# Shaping a minibinder for a helical face of Smc

Target, condensin subunit Smc from unclassified Candidatus Rokubacteria (possibly a single domain): MEATIQAEPAASPFEQARQAVAAVEREEAEARHGLALLDWQEEQLCAAVRRGVEKAAKREEMARQKAEQWRVVREVRERLHAARRSYEELQRHAVELQYAIRREERAVAQWQRQVKNTEEQLARWQRLLAEAQSRLEQAQRELGRLTGFAAGPVP

Starting minibinder, 87 residues: SSPLEKFLAKRKANKRLLSHFRYLIDLAEYIKETSPHKKELDEIINELKEKVKYYEKKLKAGEFDLDKINKEMFWVIEIVKKIKSLK

Predicted structure:
Amino acid sequence: MEATIQAEPAASPFEQARQAVAAVEREEAEARHGLALLDWQEEQLCAAVRRGVEKAAKREEMARQKAEQWRVVREVRERLHAARRSYEELQRHAVELQYAIRREERAVAQWQRQVKNTEEQLARWQRLLAEAQSRLEQAQRELGRLTGFAAGPVP
Amino acid sequence: SSPLEKFLAKRKANKRLLSHFRYLIDLAEYIKETSPHKKELDEIINELKEKVKYYEKKLKAGEFDLDKINKEMFWVIEIVKKIKSLK
């Protein structure tokens, strides 16, 4: 069942937030359209009451229906505002992360340079040590030749 | 009321009717994305688009028939129910 439904990766957080805003925008459009229909129906009712072909009490029923529809519109608009704020917060967070990434990239480059410089200095000291060891060994061998004894370890 | 006021009221009614038709086209196209009733929804969309063309022409010409516009509004009420039933 899930394999037939999920053929591609899930939408990103940005796409999910975009889709959430779009869904509430559609709900708001529907609520506004419902109110526009009630407005037209009220106009027809008022004309019918003026002509004497409809009961004036029905105007109060229409007023209650419109009041309820206005409540729906207000509620959806609050949800739309909240959804848009959530999307904007996600955008701001992404910008903050971009700055943090740039800052850390610079720090990494700085430490890479320091490591390289230290490795170069270590290599230089190792060469100097090897040269000193070689000179010591040469002197020990020459002293051994002159005295007829091993003065210390012979290479 | 003056002839000008009556003309402007009819013009306003025509503009409102066009707004309803355009909303219904958007709604029907959205529902069609997931509906098994795509052929019926396409028929409704095409009818709505023809009505939009007709009433745009009437708006441009300044030729308004309020009785016809009101009959269309009764149809709008029924067609929104039809479109939603085809989810």

The site is a helical stretch of the target from Arg26 to Gln44, with His33, Leu37 and Trp40 lying between charged residues at either end. The binder meets it with helices 1 and 3. Every structure and binding effect here comes from computation, not experiment.

Each mutant is compared with the working design, the best so far, which is initially the starting sequence. All mutations are in the binder.

## Around target His33, Trp40 and Glu43

Is leucine 24 to valine enhancing, neutral or detrimental for affinity?

Prediction: Detrimental. Leu24, on helix 1, only grazes target His33, and the shorter valine keeps no steady contact. The loss may also reflect valine's weaker preference for helices.

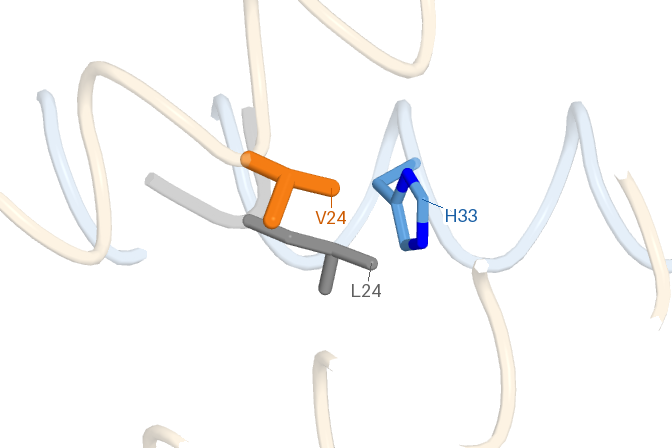
Leucine 24 to valine near target His33, with the old side chain gray, the new one orange and target residues blue. Dashes in these pictures mark polar contacts in a single prediction; the discussion ignores those that don't recur across predictions.

Does methionine 73 to tyrosine leave binding unchanged?

Prediction: No, binding falls sharply. Met73, on helix 3, rests against target Trp40. With tyrosine, the binder has no reliable placement, perhaps because a rigid ring cannot fit where a flexible chain does.

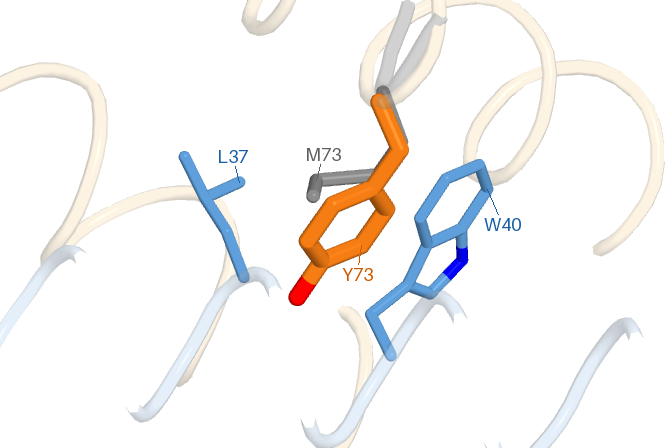
Methionine 73 to tyrosine, with target Leu37 and Trp40.

Following methionine 73 to lysine, how does the mutant compare with the working design?

Prediction: It binds far worse, again without a dependable pose. Lysine is flexible too, but probably brings its charge into a nonpolar contact with target Trp40.

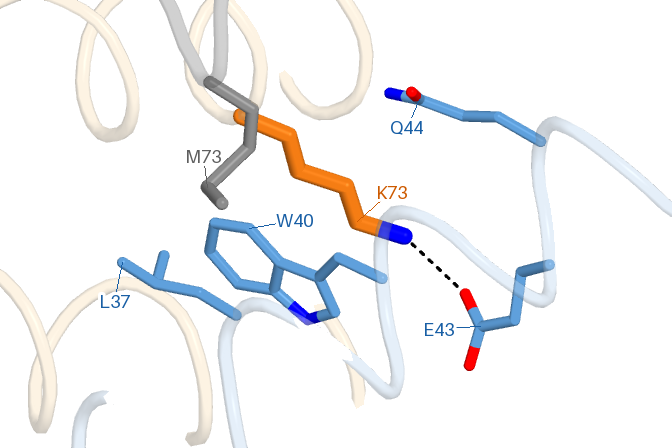
Methionine 73 to lysine, with target Leu37, Trp40, Glu43 and Gln44.

Should arginine 16 to lysine count as a gain-of-binding mutation?

Prediction: No, it is about neutral. Either side chain reaches from helix 1 to form a salt bridge with target Glu43, so positive charge seems sufficient here. Arg16 stays.

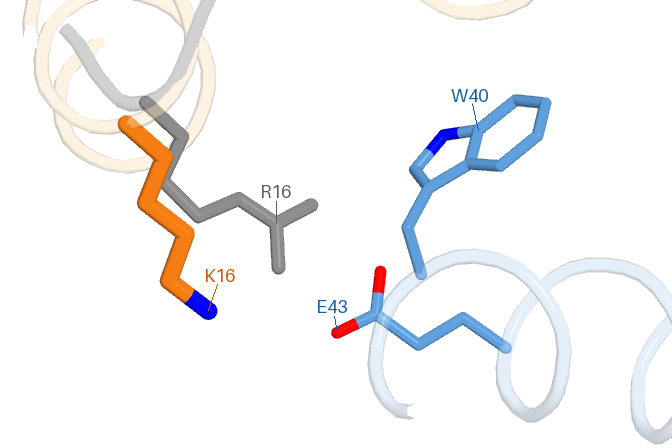
Arginine 16 to lysine, with target Trp40 and Glu43.

## Toward target Arg26 and Glu30

Does tyrosine 23 to phenylalanine, with isoleucine 77 to tyrosine, leave affinity intact?

Prediction: No, affinity drops steeply. In the working design, Tyr23 on helix 1 lies against target Ala29, Glu30 and His33, and Ile77 on helix 3 against Trp40 and Gln41. The mutant cannot be placed with confidence. The lost hydroxyl at 23, the added bulk at 77, or both could be responsible.

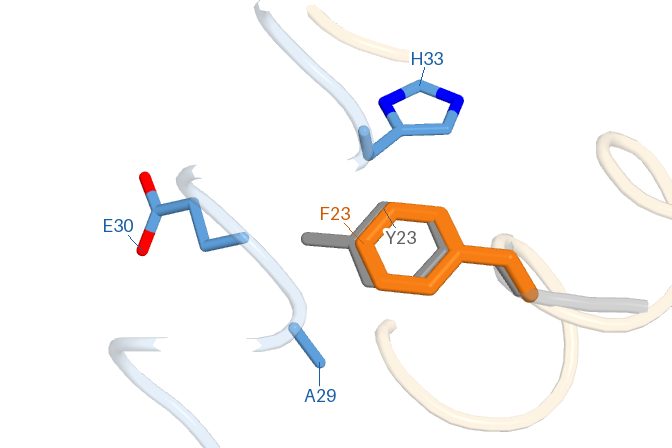
Tyrosine 23 to phenylalanine, overlaid on the earlier pose beside target Ala29, Glu30 and His33.

How would you classify arginine 16 to lysine plus lysine 84 to methionine: enhancing, neutral or detrimental?

Prediction: Strongly detrimental, leaving the pose uncertain. Lys16 is tolerated alone, so suspicion falls on position 84 in helix 3. Uncharged methionine cannot replace the salt bridge from Lys84 to target Glu30.

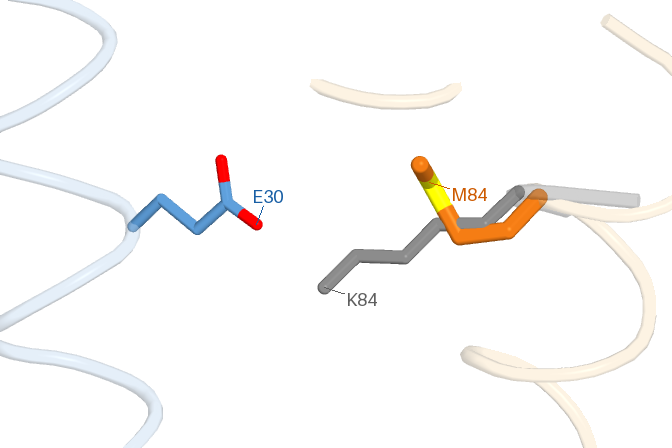
Lysine 84 to methionine, overlaid on the earlier pose beside target Glu30.

Is binding unchanged by leucine 24 to lysine together with tyrosine 30 to glutamate?

Prediction: No, it goes down greatly, and no convincing pose emerges. Binder Tyr30, on helix 1, lies along target Arg26 and hydrogen-bonds to it. Glutamate offers a complementary charge but no ring, while Lys24 puts a charge in place of the leucine near target His33. Their effects cannot be separated.

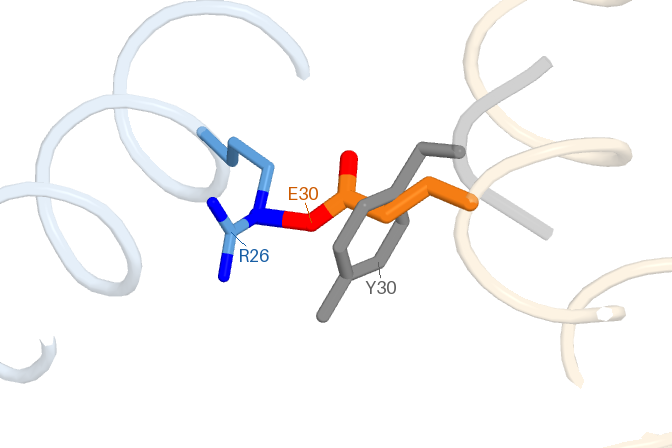
Tyrosine 30 to glutamate, with target Arg26.

## The middle of the site

After phenylalanine 74 to tyrosine and valine 80 to glutamate, how does binding compare with the working design?

Prediction: The mutant binds better. On helix 3, Tyr74 leans on target Trp40 as phenylalanine does. Val80 has no steady target contact, whereas Glu80 packs against target His33 and hydrogen-bonds to it. Binder Arg16 also gains contact with target Ala36. The new hydrogen bond is a plausible cause, though this pair alone cannot establish that. Both mutations enter the working design.

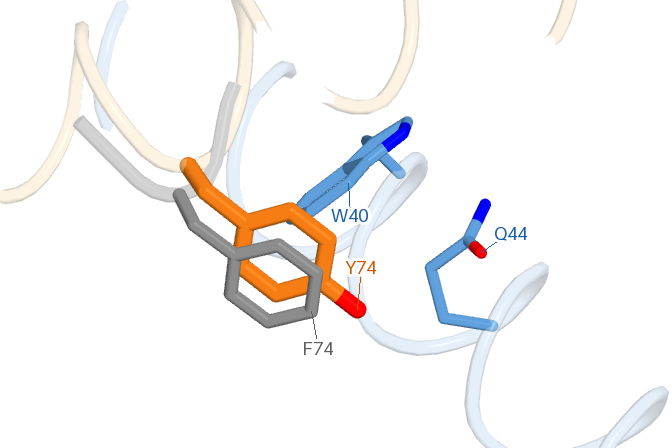
Phenylalanine 74 to tyrosine, with target Trp40 and Gln44.

Is tyrosine 23 to serine, combined with tyrosine 74 to arginine, a gain-of-binding change?

Prediction: No, it loses heavily and has no trustworthy pose. Serine is too small to cover target Ala29, Glu30 and His33, and arginine replaces the ring against Trp40 with a charged chain. Either loss could matter.

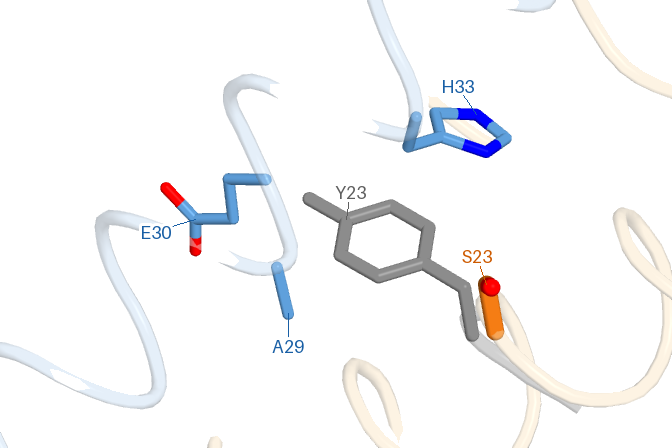
Tyrosine 23 to serine, with target Ala29, Glu30 and His33.

Does histidine 20 to alanine leave affinity intact?

Prediction: Affinity actually increases. His20, on helix 1, hydrogen-bonds to target His33 and touches His33, Ala36 and Leu37, while alanine only brushes His33. Binder Glu80 also loses its packing against His33 but keeps its hydrogen bond.

In exchange, binder Lys12 gains salt bridges to target Asp39 and Glu43, and Arg16 gains one to Asp39. The smaller side chain may let helix 1 settle closer to this acidic patch. Ala20 joins the working design.

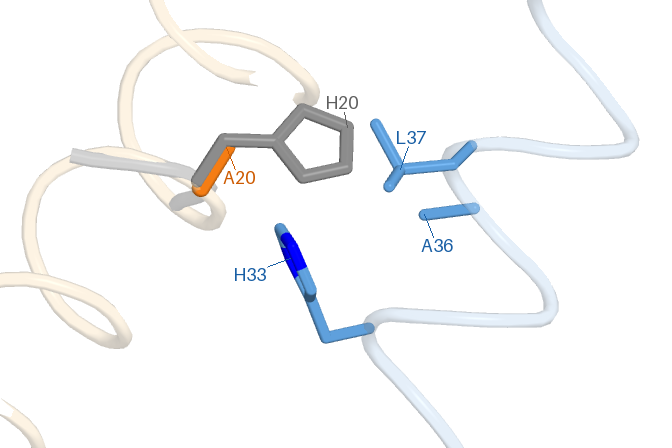
Histidine 20 to alanine, with target His33, Ala36 and Leu37.

## The acidic patch and the Leu37–Trp40 surface

Classify lysine 12 to glutamate with glutamate 80 to aspartate: enhancing, neutral or detrimental?

Prediction: Severely detrimental, with no reliable pose. Glu12 puts a negative charge where lysine pairs with target Asp39 and Glu43, and the shorter Asp80 may fail to reach target His33. Repulsion is plausible, but neither mutation is tested alone.

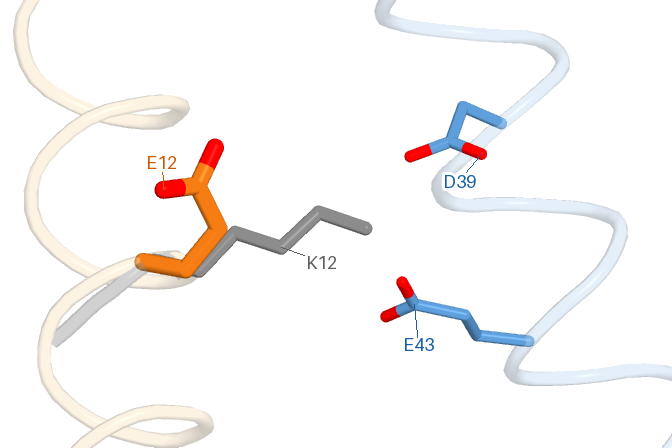
Lysine 12 to glutamate, overlaid on the earlier pose beside target Asp39 and Glu43.

In the current working design, does methionine 73 to tyrosine leave binding unchanged?

Prediction: No, binding declines sharply. This time the ring finds a place against target Leu37 and Trp40, but binder Lys12 loses both salt bridges. Accommodating the ring apparently disturbs contacts on the other helix.

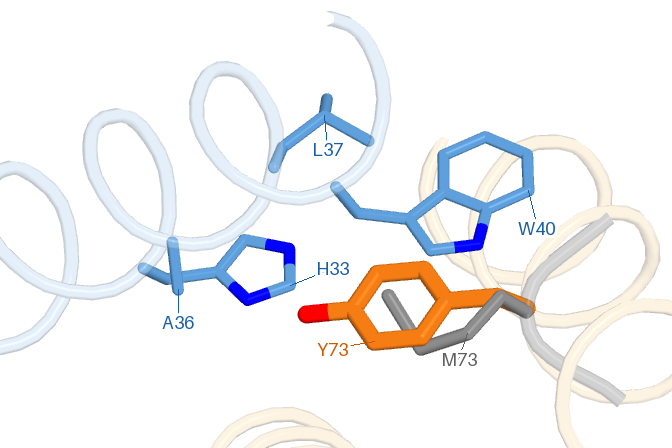
Methionine 73 to tyrosine, with target His33, Ala36, Leu37 and Trp40.

Following lysine 12 to arginine and methionine 73 to glutamine, how does the mutant compare with the working design?

Prediction: It binds much worse, and its placement is uncertain. Arg12 retains the charge that suits target Asp39 and Glu43, while glutamine brings a polar amide to the Trp40 contact. Earlier results make position 73 the likelier cause, without clearing Arg12.

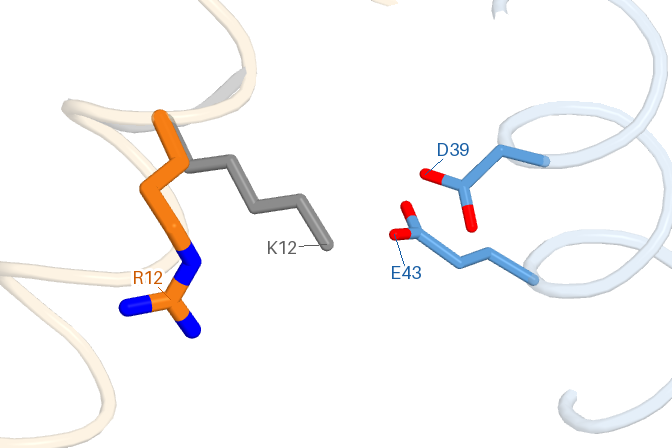
Lysine 12 to arginine, overlaid on the earlier pose beside target Asp39 and Glu43.

Should methionine 73 to leucine be considered a gain-of-binding mutation?

Prediction: No, it brings a large loss and no dependable pose. Leucine is nonpolar but branched and shorter, which suggests that the contact with target Trp40 needs methionine's shape as well as its hydrophobicity.

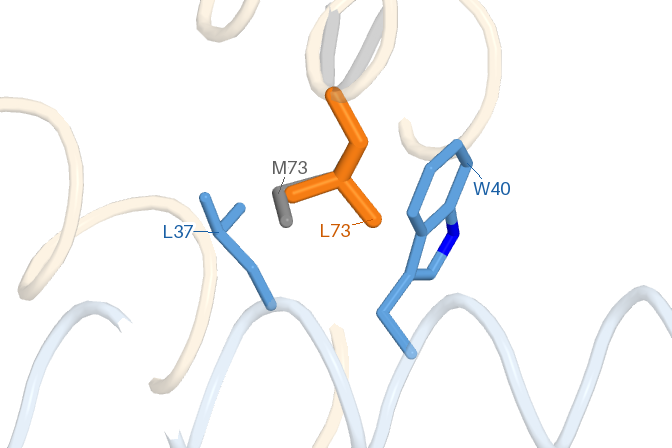
Methionine 73 to leucine, overlaid on the earlier pose beside target Leu37 and Trp40.

Does affinity stay intact with valine 76 to aspartate?

Prediction: No, it falls a long way. Val76, on helix 3, lightly touches target His33 and Leu37. Aspartate holds no steady contact, the binder shifts, and Glu80 loses its hydrogen bond to His33. A charge is probably costly in this sheltered spot.

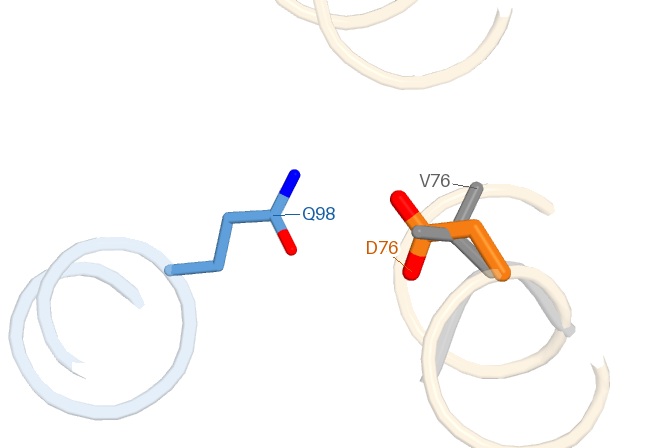
Valine 76 to aspartate, with the old binder overlaid on the new pose near target Gln98.

## Contacts with target Arg26, Trp40 and His33

Are tyrosine 30 to phenylalanine and isoleucine 77 to valine together enhancing, neutral or detrimental?

Prediction: About neutral. Binder Tyr30 now packs against target Arg26 without a hydrogen bond, and phenylalanine does likewise. Val77 only skims target Leu37 and Trp40, giving up isoleucine's firmer contact with Trp40 at little apparent cost. Neither mutation is kept.

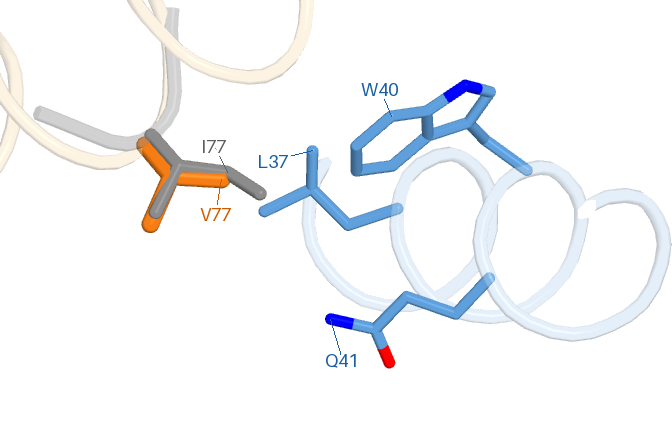
Isoleucine 77 to valine, with target Leu37, Trp40 and Gln41.

Does reverting tyrosine 74 to phenylalanine leave binding unchanged?

Prediction: Yes, essentially unchanged. Both rings rest on target Trp40, so the hydroxyl seems dispensable. This points to Glu80 as the source of the earlier paired gain, although Ala20 has arrived since. Tyr74 stays.

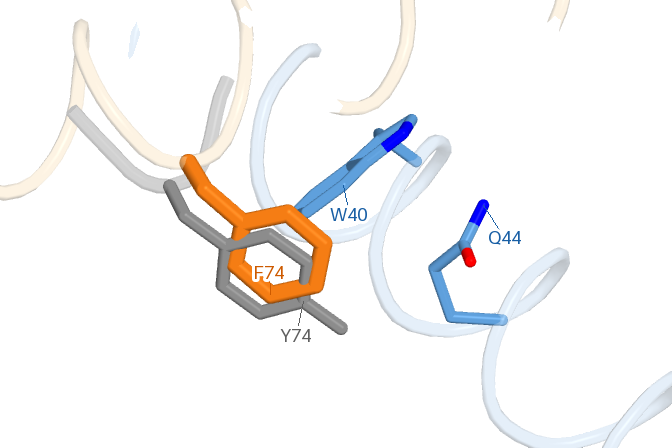
Tyrosine 74 to phenylalanine, with target Trp40 and Gln44.

Following glutamate 80 to alanine, how does the mutant compare with the working design?

Prediction: It binds far worse and cannot be placed reliably. Alanine cannot hydrogen-bond to target His33, and this single mutation supports an important role for Glu80. Glutamate is retained.

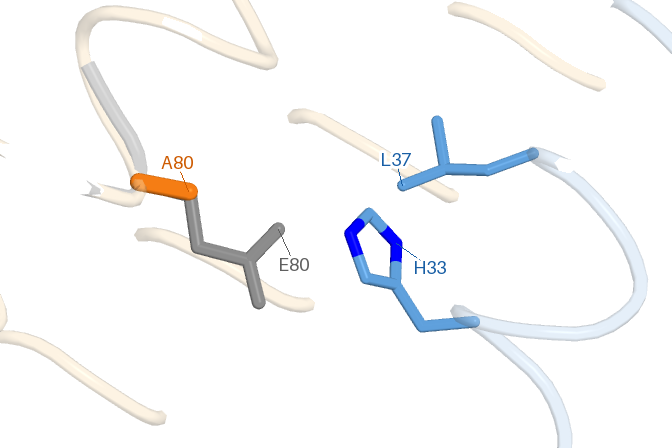
Glutamate 80 to alanine, overlaid on the earlier pose beside target His33 and Leu37.

## What this target wants

The best design overall carries histidine 20 to alanine, phenylalanine 74 to tyrosine and valine 80 to glutamate. It has a confidently modelled interface and is predicted to bind far better than the start.

Final sequence: SSPLEKFLAKRKANKRLLSAFRYLIDLAEYIKETSPHKKELDEIINELKEKVKYYEKKLKAGEFDLDKINKEMYWVIEIEKKIKSLK

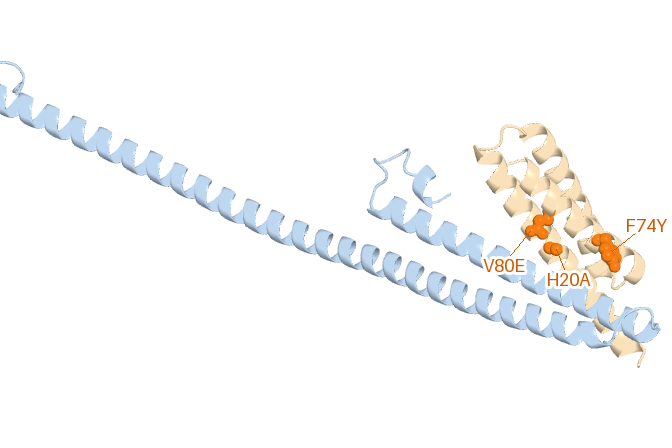
The final complex, with the target pale blue, the binder pale orange and side chains that differ from the start as orange spheres.

Around target Trp40, the predictions favor methionine at binder position 73, an aromatic ring at 74 and isoleucine or valine at 77, with Asn70 hydrogen-bonding to target Trp40 and Gln44. Near target His33, they favor glutamate at 80 and a small alanine at 20, while keeping Tyr23, Leu24 and Val76.

At the ends of the site, they favor positive side chains at binder positions 12 and 16 facing target Asp39 and Glu43, Lys84 facing target Glu30, and an aromatic ring at 30 against target Arg26.

The changes they most clearly disfavor are tyrosine, lysine or leucine at 73, aspartate at 76 and alanine at 80. Removing the positive charge at 12 or 84, or the ring at 23, 30 or 74, also looks risky, though that evidence comes only from paired mutations.